Fitting a nanobody to a Helicobacter DUF2018 protein

How does a binder grip helices on which acidic side chains lie among greasy ones? It must cover nonpolar surface without stripping water from charges it cannot partner. That is the problem posed by this site on a DUF2018 family protein from Helicobacter. Every structure and binding outcome here comes from computation, not measurement.

Target sequence: MSIDEKVDDELALEMSLEEMAMEVIDMLGVALYFAGAKKPHIEKLIELYSSQMDKFYELLPEDAAYGRDEMIEIIKSLKNDYPQFFHS

Starting nanobody: DVQLVESGGGLVHPGGSLRLSCAASGRYFSVFSIGWFRQAPGKDREFVAAISWGGRKTYYADSVQGRFTISRDNDKNSVYLQMNSLKPEDTAVYYCAALLGRPGSRLDGVAVYWGRGTQVTVSS

Modelled complex:
């Protein structure tokens, strides 16, 4: 295998950063679905997530953690603030 | 896909002001924070400022703190960089970028989409 073929193969196997970002956004939609979000409202809830995250971090230090546990709490706060978009 | 279009660059004298604009569009553009980066000839691209989509958090590089202000206009889906007290060292191509990642100091997110850039030249 030539060097040019190795580079082409590696580039062909790499996911674009855009594709990865869209997969992350889609997984947020899946998480919302299992949290009880009504299907027609999932896209709206994805859009609201950024504002809800801002609200969640408003009073926290700049170096506060952001991971799975925090994402769960942000989704819970979406349910509390927008109960009309979730199944009871 | 998010699309970003910068405008407002130009030639200005030292001490002058410019306002850069970044118009964002596309599916899920509201999920991304918007940041400004700049690159001078022969130098690495560096962070300038960022604002969360919700608008509650703003971040600035030390070199521009107090001189530059980032803001957003919800009606136009645009982010602005007001640059005051410009210096020759501010000369660069300025890029806006859509960032995905955690909120925090200096915006630890990943730049996913980039604009084409707008030239800012500060010269007498």
């Amino acid at each position: 295998m030539s060097i040019d073929e190795k580079v082409d193969d590696e580039l062909a196997l790499e996911m674009s950063l855009e594709e990865m970002a869209m997969e992350v956004i889609d997984m947020l939609g899946v998480a919302l679905y299992f949290a009880g979000a009504k299907k027609p409202h999932i896209e709206k809830l994805i859009e609201l997530y950024s504002s809800q995250m801002d609200k969640f971090y408003e009073l926290l230090p700049e170096d506060a953690a952001y991971g799975r546990d925090e994402m769960i709490e942000i989704i819970k706060s979406l349910k509390n603030d927008y109960p009309q978009f979730f199944h009871s | 896909d998010v699309q970003l279009v910068e405008s407002g660059g130009g030639l200005v004298h030292p001490g002058g002001s410019l306002r850069l604009s970044c118009a964002a569009s596309g599916r899920y553009f509201s999920v991304f924070s918007i940041g400004w980066f700049r690159q001078a000839p022969g130098k690495d691209r560096e962070f300038v400022a960022a604002i969360s989509w919700g608008g509650r958090k703003t971040y600035y590089a030390d070199s521009v703190q107090g001189r530059f202000t980032i803001s957003r206009d919800n009606d136009k889906n645009s982010v602005y960089l007001q640059m005051n007290s410009l210096k020759p060292e501010d000369t660069a191509v300025y890029y806006c970028a859509a960032l995905l990642g955690r909120p925090g100091s200096r915006l630890d997110g990943v730049a996913v989409y980039w604009g084409r850039g707008t030239q800012v030249t500060v010269s007498s």

Numbering is sequential along each chain, and residues are the nanobody's unless marked as the target's. Each trial modifies the reference, the best design so far, and is judged against it.

Q: What do R27->N in CDR1 and L100->Q and P103->F in CDR3 do?

A: Predicted affinity falls sharply. In the reference, R27 forms a salt bridge with target E43, L100 covers target A21 and V24, and P103 nestles against target M53, Y57 and Y66. The variant cannot be placed reliably, and any of the swaps could be responsible.

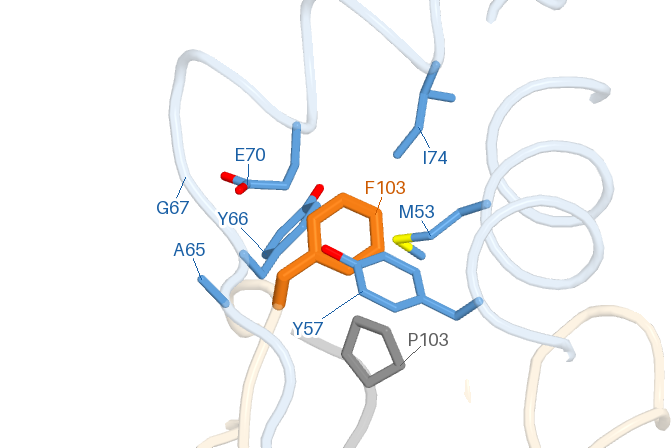
P103->F overlaid on the earlier pose, with the old side chain gray, the new orange, and target residues including M53, Y57 and Y66 blue. The close-ups each come from a single predicted structure, whose polar contacts are dashed; the discussion ignores those that don't recur across predictions.

Q: What about K57->Y in CDR2 with V112->H in CDR3?

A: This is a predicted loss. K57 only grazes the target, whereas V112 rests on target E18 and A21. Histidine may fit poorly there, but no dependable pose shows it.

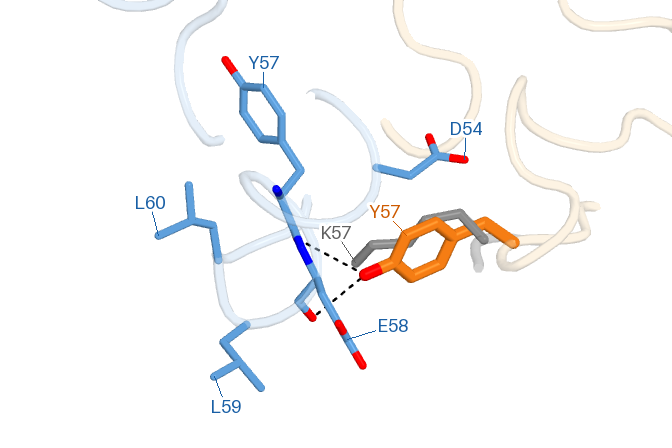
K57->Y beside target Y57, E58 and L60.

Q: How do Y28->E, S52->A and Y113->P, one in each CDR, fare?

A: They are predicted to diminish binding greatly, leaving the pose uncertain. Y28 lies on target I25, E43 and I46, S52 hydrogen-bonds to target D54, and Y113 covers target E18 and M22. Removing two rings and the serine hydroxyl, while bringing acid near acid, plausibly undermines all three patches.

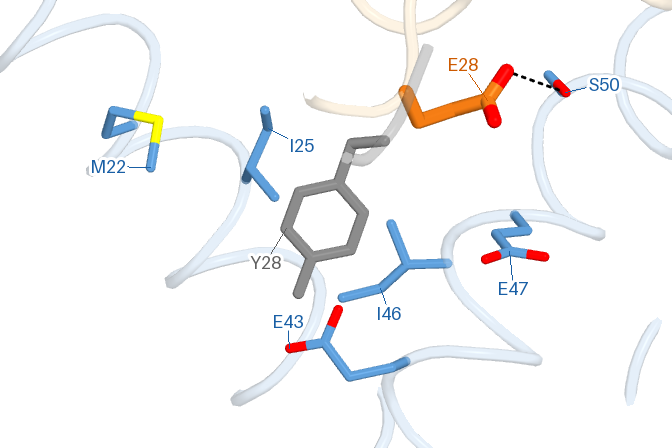
Y28->E near target I25, E43 and I46.

Q: And R27->K and Y28->K, with G104->S in CDR3?

A: The variant is expected to be a much weaker binder. Lysine preserves the charge facing target E43 at position 27, but cannot mimic the ring at 28; G104 merely brushes target E62. Without a trustworthy pose, the missing ring is only a suspect.

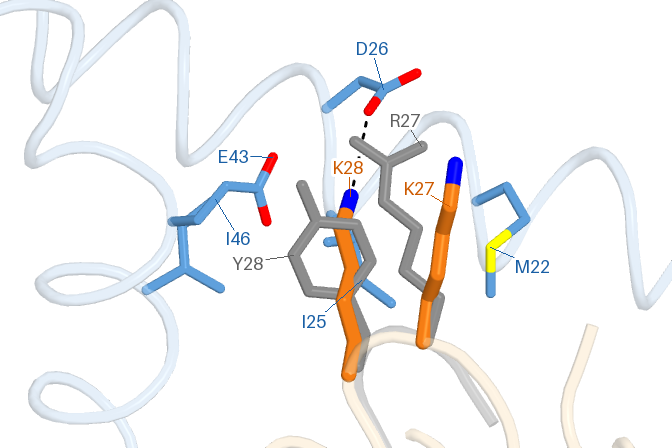
Y28->K and R27->K near target I25, D26 and E43.

Q: What follows from V31->I in CDR1 and R56->I in CDR2?

A: Predicted affinity holds about level, and the reference stays. I31 keeps target I25 but loses target I46 and a backbone hydrogen bond to target S50. I56 leans on target D54 and E58, perhaps offsetting arginine's lost salt bridge to the latter.

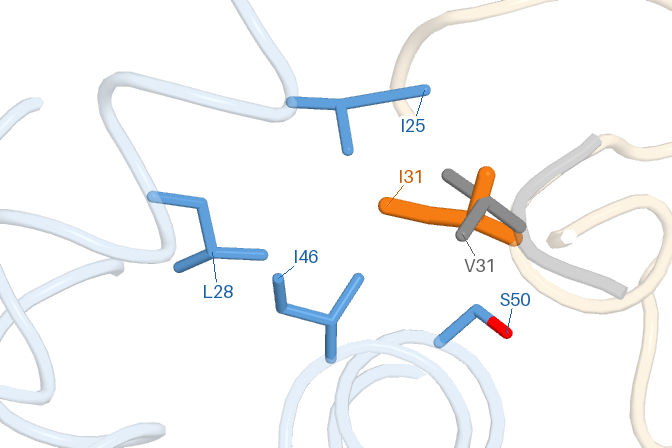
V31->I among target I25, I46 and S50.

Q: Suppose CDR2 takes S52->D and G54->F?

A: A large predicted loss follows. Both original residues hydrogen-bond to target D54, the glycine through its backbone. Aspartate probably repels that acid and phenylalanine may crowd the turn, though no reliable pose emerges.

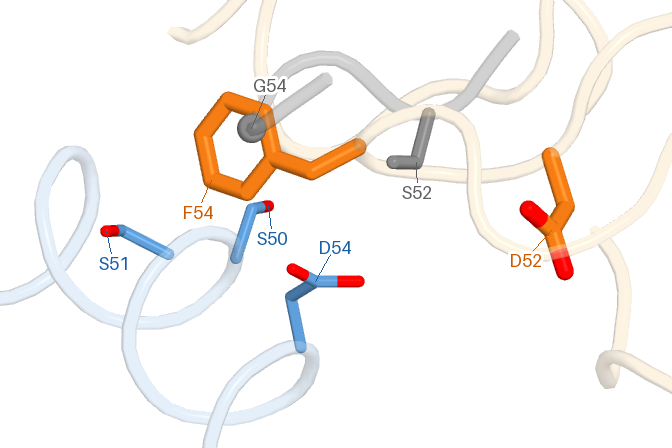
G54->F and S52->D beside target S50, S51 and D54.

Q: What do W53->Q in CDR2 and G104->T bring?

A: Predicted affinity rises, and both swaps enter the reference. The old residues hardly reach the target. Now Q53 meets target S50 and M53, while T104 touches target Y57 and hydrogen-bonds to the backbone of target E62. R56 and K57 gain hydrogen bonds too, although Y28 loses its own. The loops seem better seated, but neither swap can claim that alone.

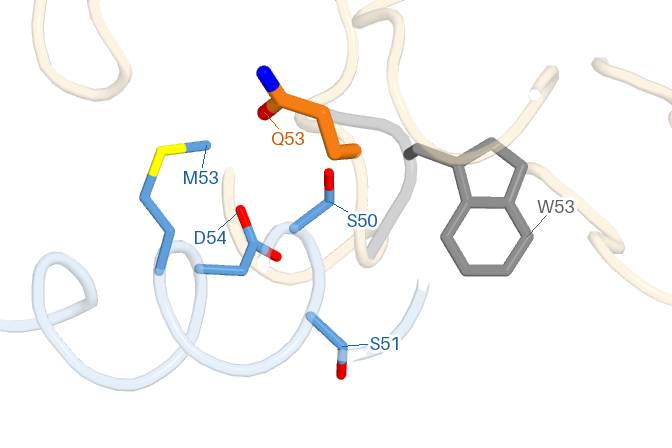
W53->Q with target S50, M53 and D54.

Q: How about Y28->N, S52->P and Y113->N?

A: This is a far poorer predicted binder, with no settled pose. The swaps remove the rings lying on target I25 and E18, and proline cannot donate serine's hydrogen bond to target D54. Each could contribute.

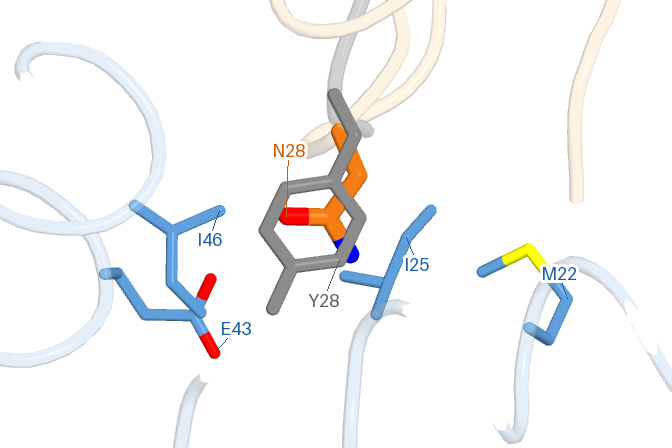
Y28->N facing target M22, I25, E43 and I46.

Q: What happens with R27->T, plus P103->V and R106->N in CDR3?

A: Predicted affinity falls. None of the new residues holds a steady contact, so the salt bridge to target E43 and proline's nonpolar packing disappear. New hydrogen bonds from S30 and S105 apparently do not compensate.

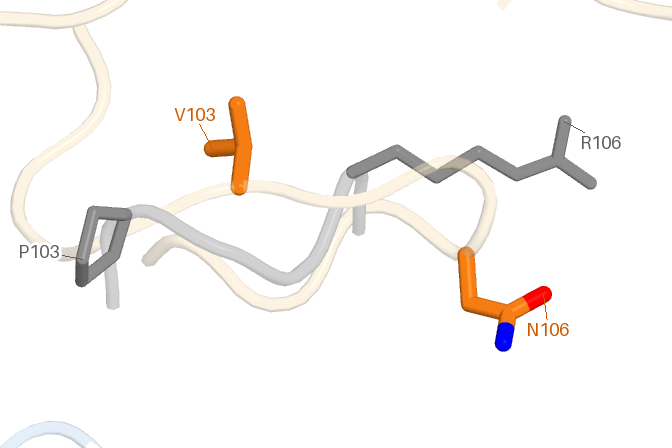
P103->V and R106->N, with the old binder overlaid on the new pose.

Q: What if Y28->N comes with S52->L?

A: The pair is predicted to diminish binding. Asparagine offers target I25 and I46 little nonpolar surface, and leucine has no hydroxyl for target D54. Both explanations are tentative, since the variant's placement is unclear.

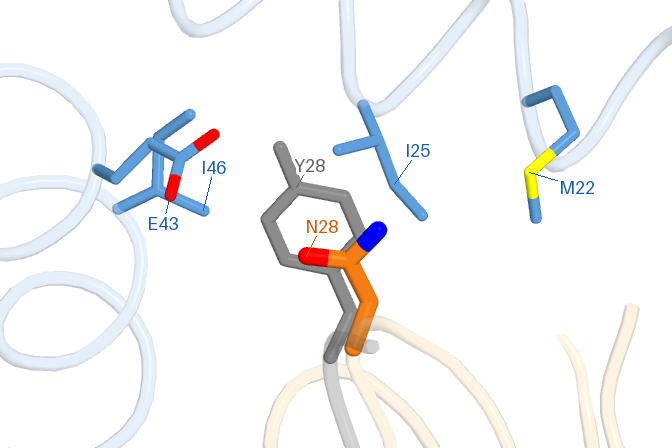
Y28->N shown with target M22, I25, E43 and I46.

Q: Where do R56->E and Y113->R lead?

A: To a predicted loss. R113 gains a salt bridge with target E18, but E56 turns another, with target E58, into a meeting of like charges. Since the earlier variant carrying isoleucine at 56 holds level, repulsion or the lost ring at 113 may matter more than the missing bridge.

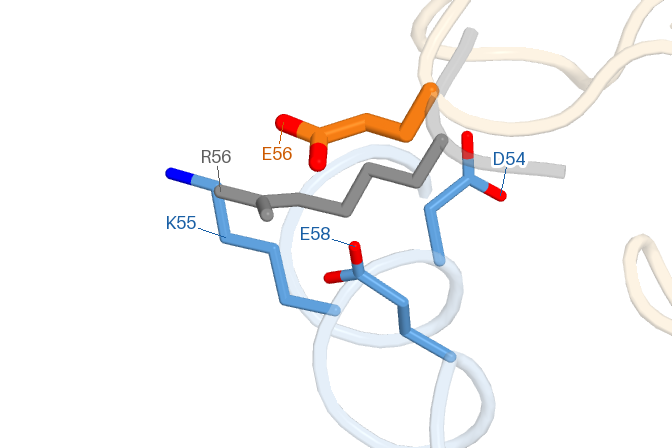
R56->E beside target D54, K55 and E58.

Q: What comes of F32->Y in CDR1 and G55->A in CDR2?

A: They are predicted to boost binding, and the reference adopts both. Yet Y32 only skims target I25, where phenylalanine sits firmly, and A55 lacks glycine's backbone hydrogen bond to target D54 in this model. The contacts do not explain the gain.

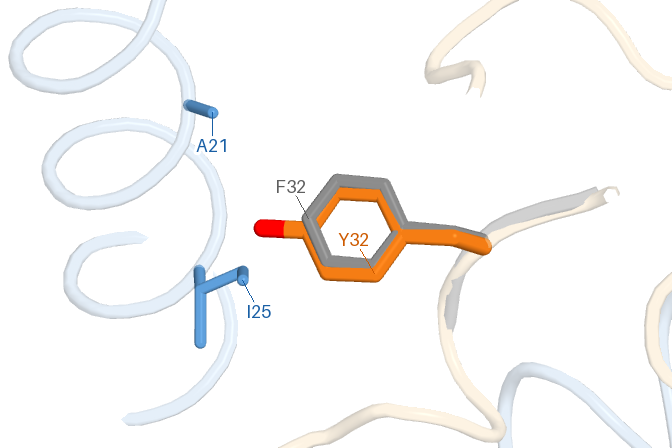
F32->Y near target A21 and I25.

Q: And S30->I in CDR1 with V112->A?

A: Predicted affinity falls steeply. I30 picks up target E47, but A112 scarcely reaches target E18 and A21, which valine covers, and P103 leaves target Y66. Alanine may be too small, though the two swaps are not separated.

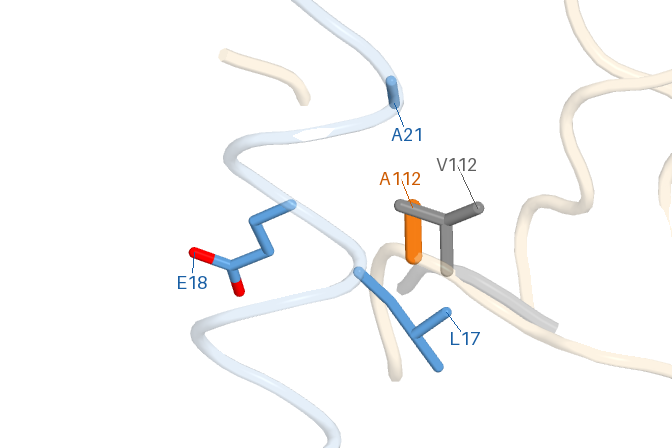
V112->A opposite target L17, E18 and A21.

Q: What do I34->M in CDR1 and L99->D in CDR3 do?

A: Predicted binding is essentially unchanged, so the reference stands. Neither position steadily touches the target, before or after. Contacts appear elsewhere, including L100 with target I25, without evident benefit.

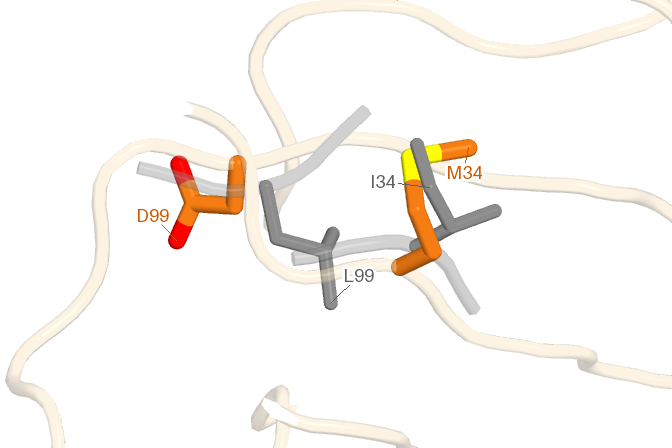
I34->M and L99->D, with no target residue close enough to draw.

Q: How do Y32->R and T104->M fare?

A: They give a large predicted loss and no convincing pose. T104 fits against the target's loop, hydrogen-bonding to the backbone of target E62 and A64. Long methionine may disturb that fit, while arginine would bring charge toward nonpolar target A21 and I25.

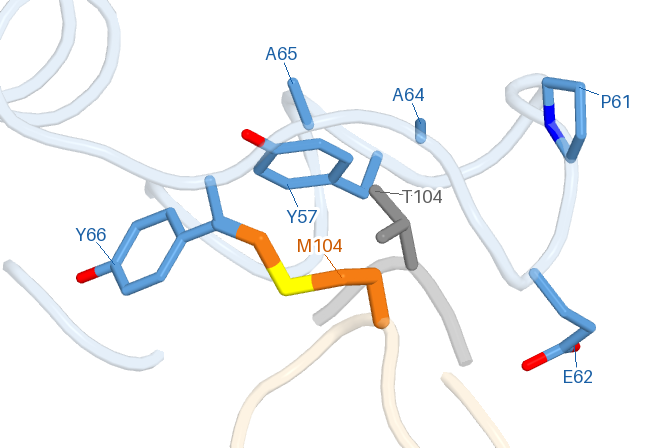
T104->M among target Y57, E62 and A64.

Q: What about V31->I, Y32->F and Q53->K?

A: The result is expected to be a far weaker binder, its pose unresolved. V31 touches target I25, Y32 lies near it, and Q53 rests on target S50. Both I31 and F32 appear earlier without such a drop, which casts suspicion on lysine, though the combination may matter.

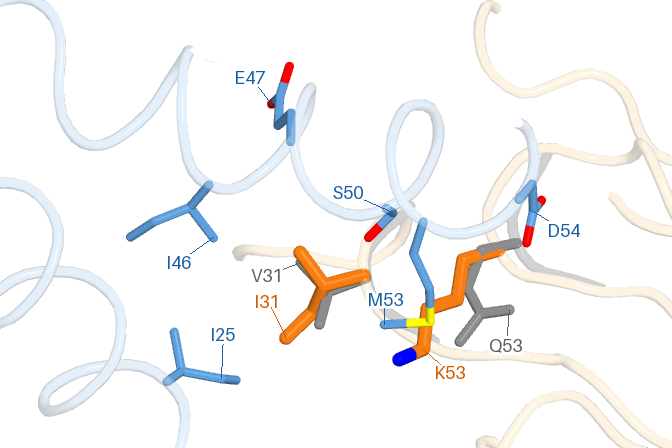
V31->I and Q53->K near target I25, S50 and M53.

Q: What if I34->M and L99->D come with L107->G in CDR3?

A: This is a predicted gain, and all three join the reference. None makes steady target contact. Because the first two alone change little, L107->G appears to make the difference in their company, perhaps by letting CDR3 rearrange. V31, L100 and R102 gain contact with target I46, I25 and M53 respectively, while P103 leaves target M53 and Y57.

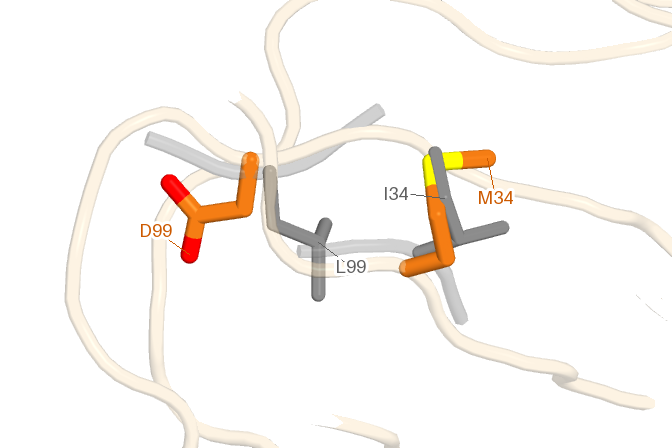
I34->M and L99->D in this variant, with no target residue near enough to show.

That design is the best overall, carrying F32->Y, I34->M, W53->Q, G55->A, L99->D, G104->T and L107->G. It is a far better predicted binder than the start, although its interface is modelled with only moderate confidence.

Final sequence: DVQLVESGGGLVHPGGSLRLSCAASGRYFSVYSMGWFRQAPGKDREFVAAISQGARKTYYADSVQGRFTISRDNDKNSVYLQMNSLKPEDTAVYYCAADLGRPTSRGDGVAVYWGRGTQVTVSS

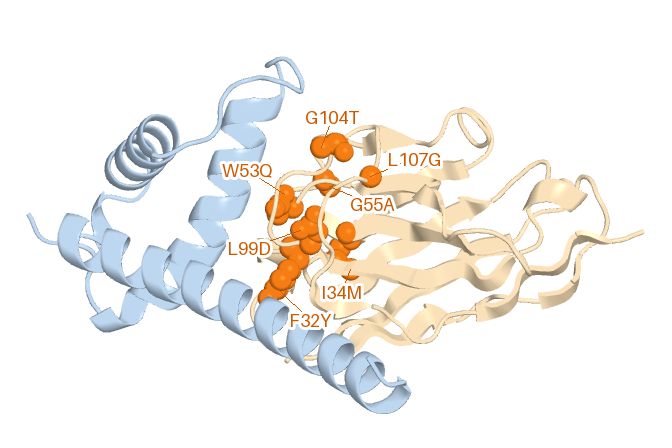
The final complex, with the target pale blue, the nanobody pale orange and side chains that differ from the start as orange spheres.

What, then, does this target want? The predictions favor nonpolar cover for target A21, V24, I25 and I46, supplied by aromatic Y28 and aliphatic V31, L100 and V112, with Y113 against target E18. They favor hydrogen-bond donors for the acids: S52 and the backbone of residues 54 to 56 at target D54, and S105 at target E62, with positive R56 beside target E58. Q53 and R102 cover target M53. Threonine at 104 and glycine at 107 belong to the favored CDR3, though neither is a main contact in the final model.

The warnings are less certain, because the swaps come in groups. The predictions disfavor designs that lose the rings at 28 and 113 or the hydroxyl at 52, replace valine at 112 with alanine or histidine, or set acids at 28, 52 or 56 against the target's own.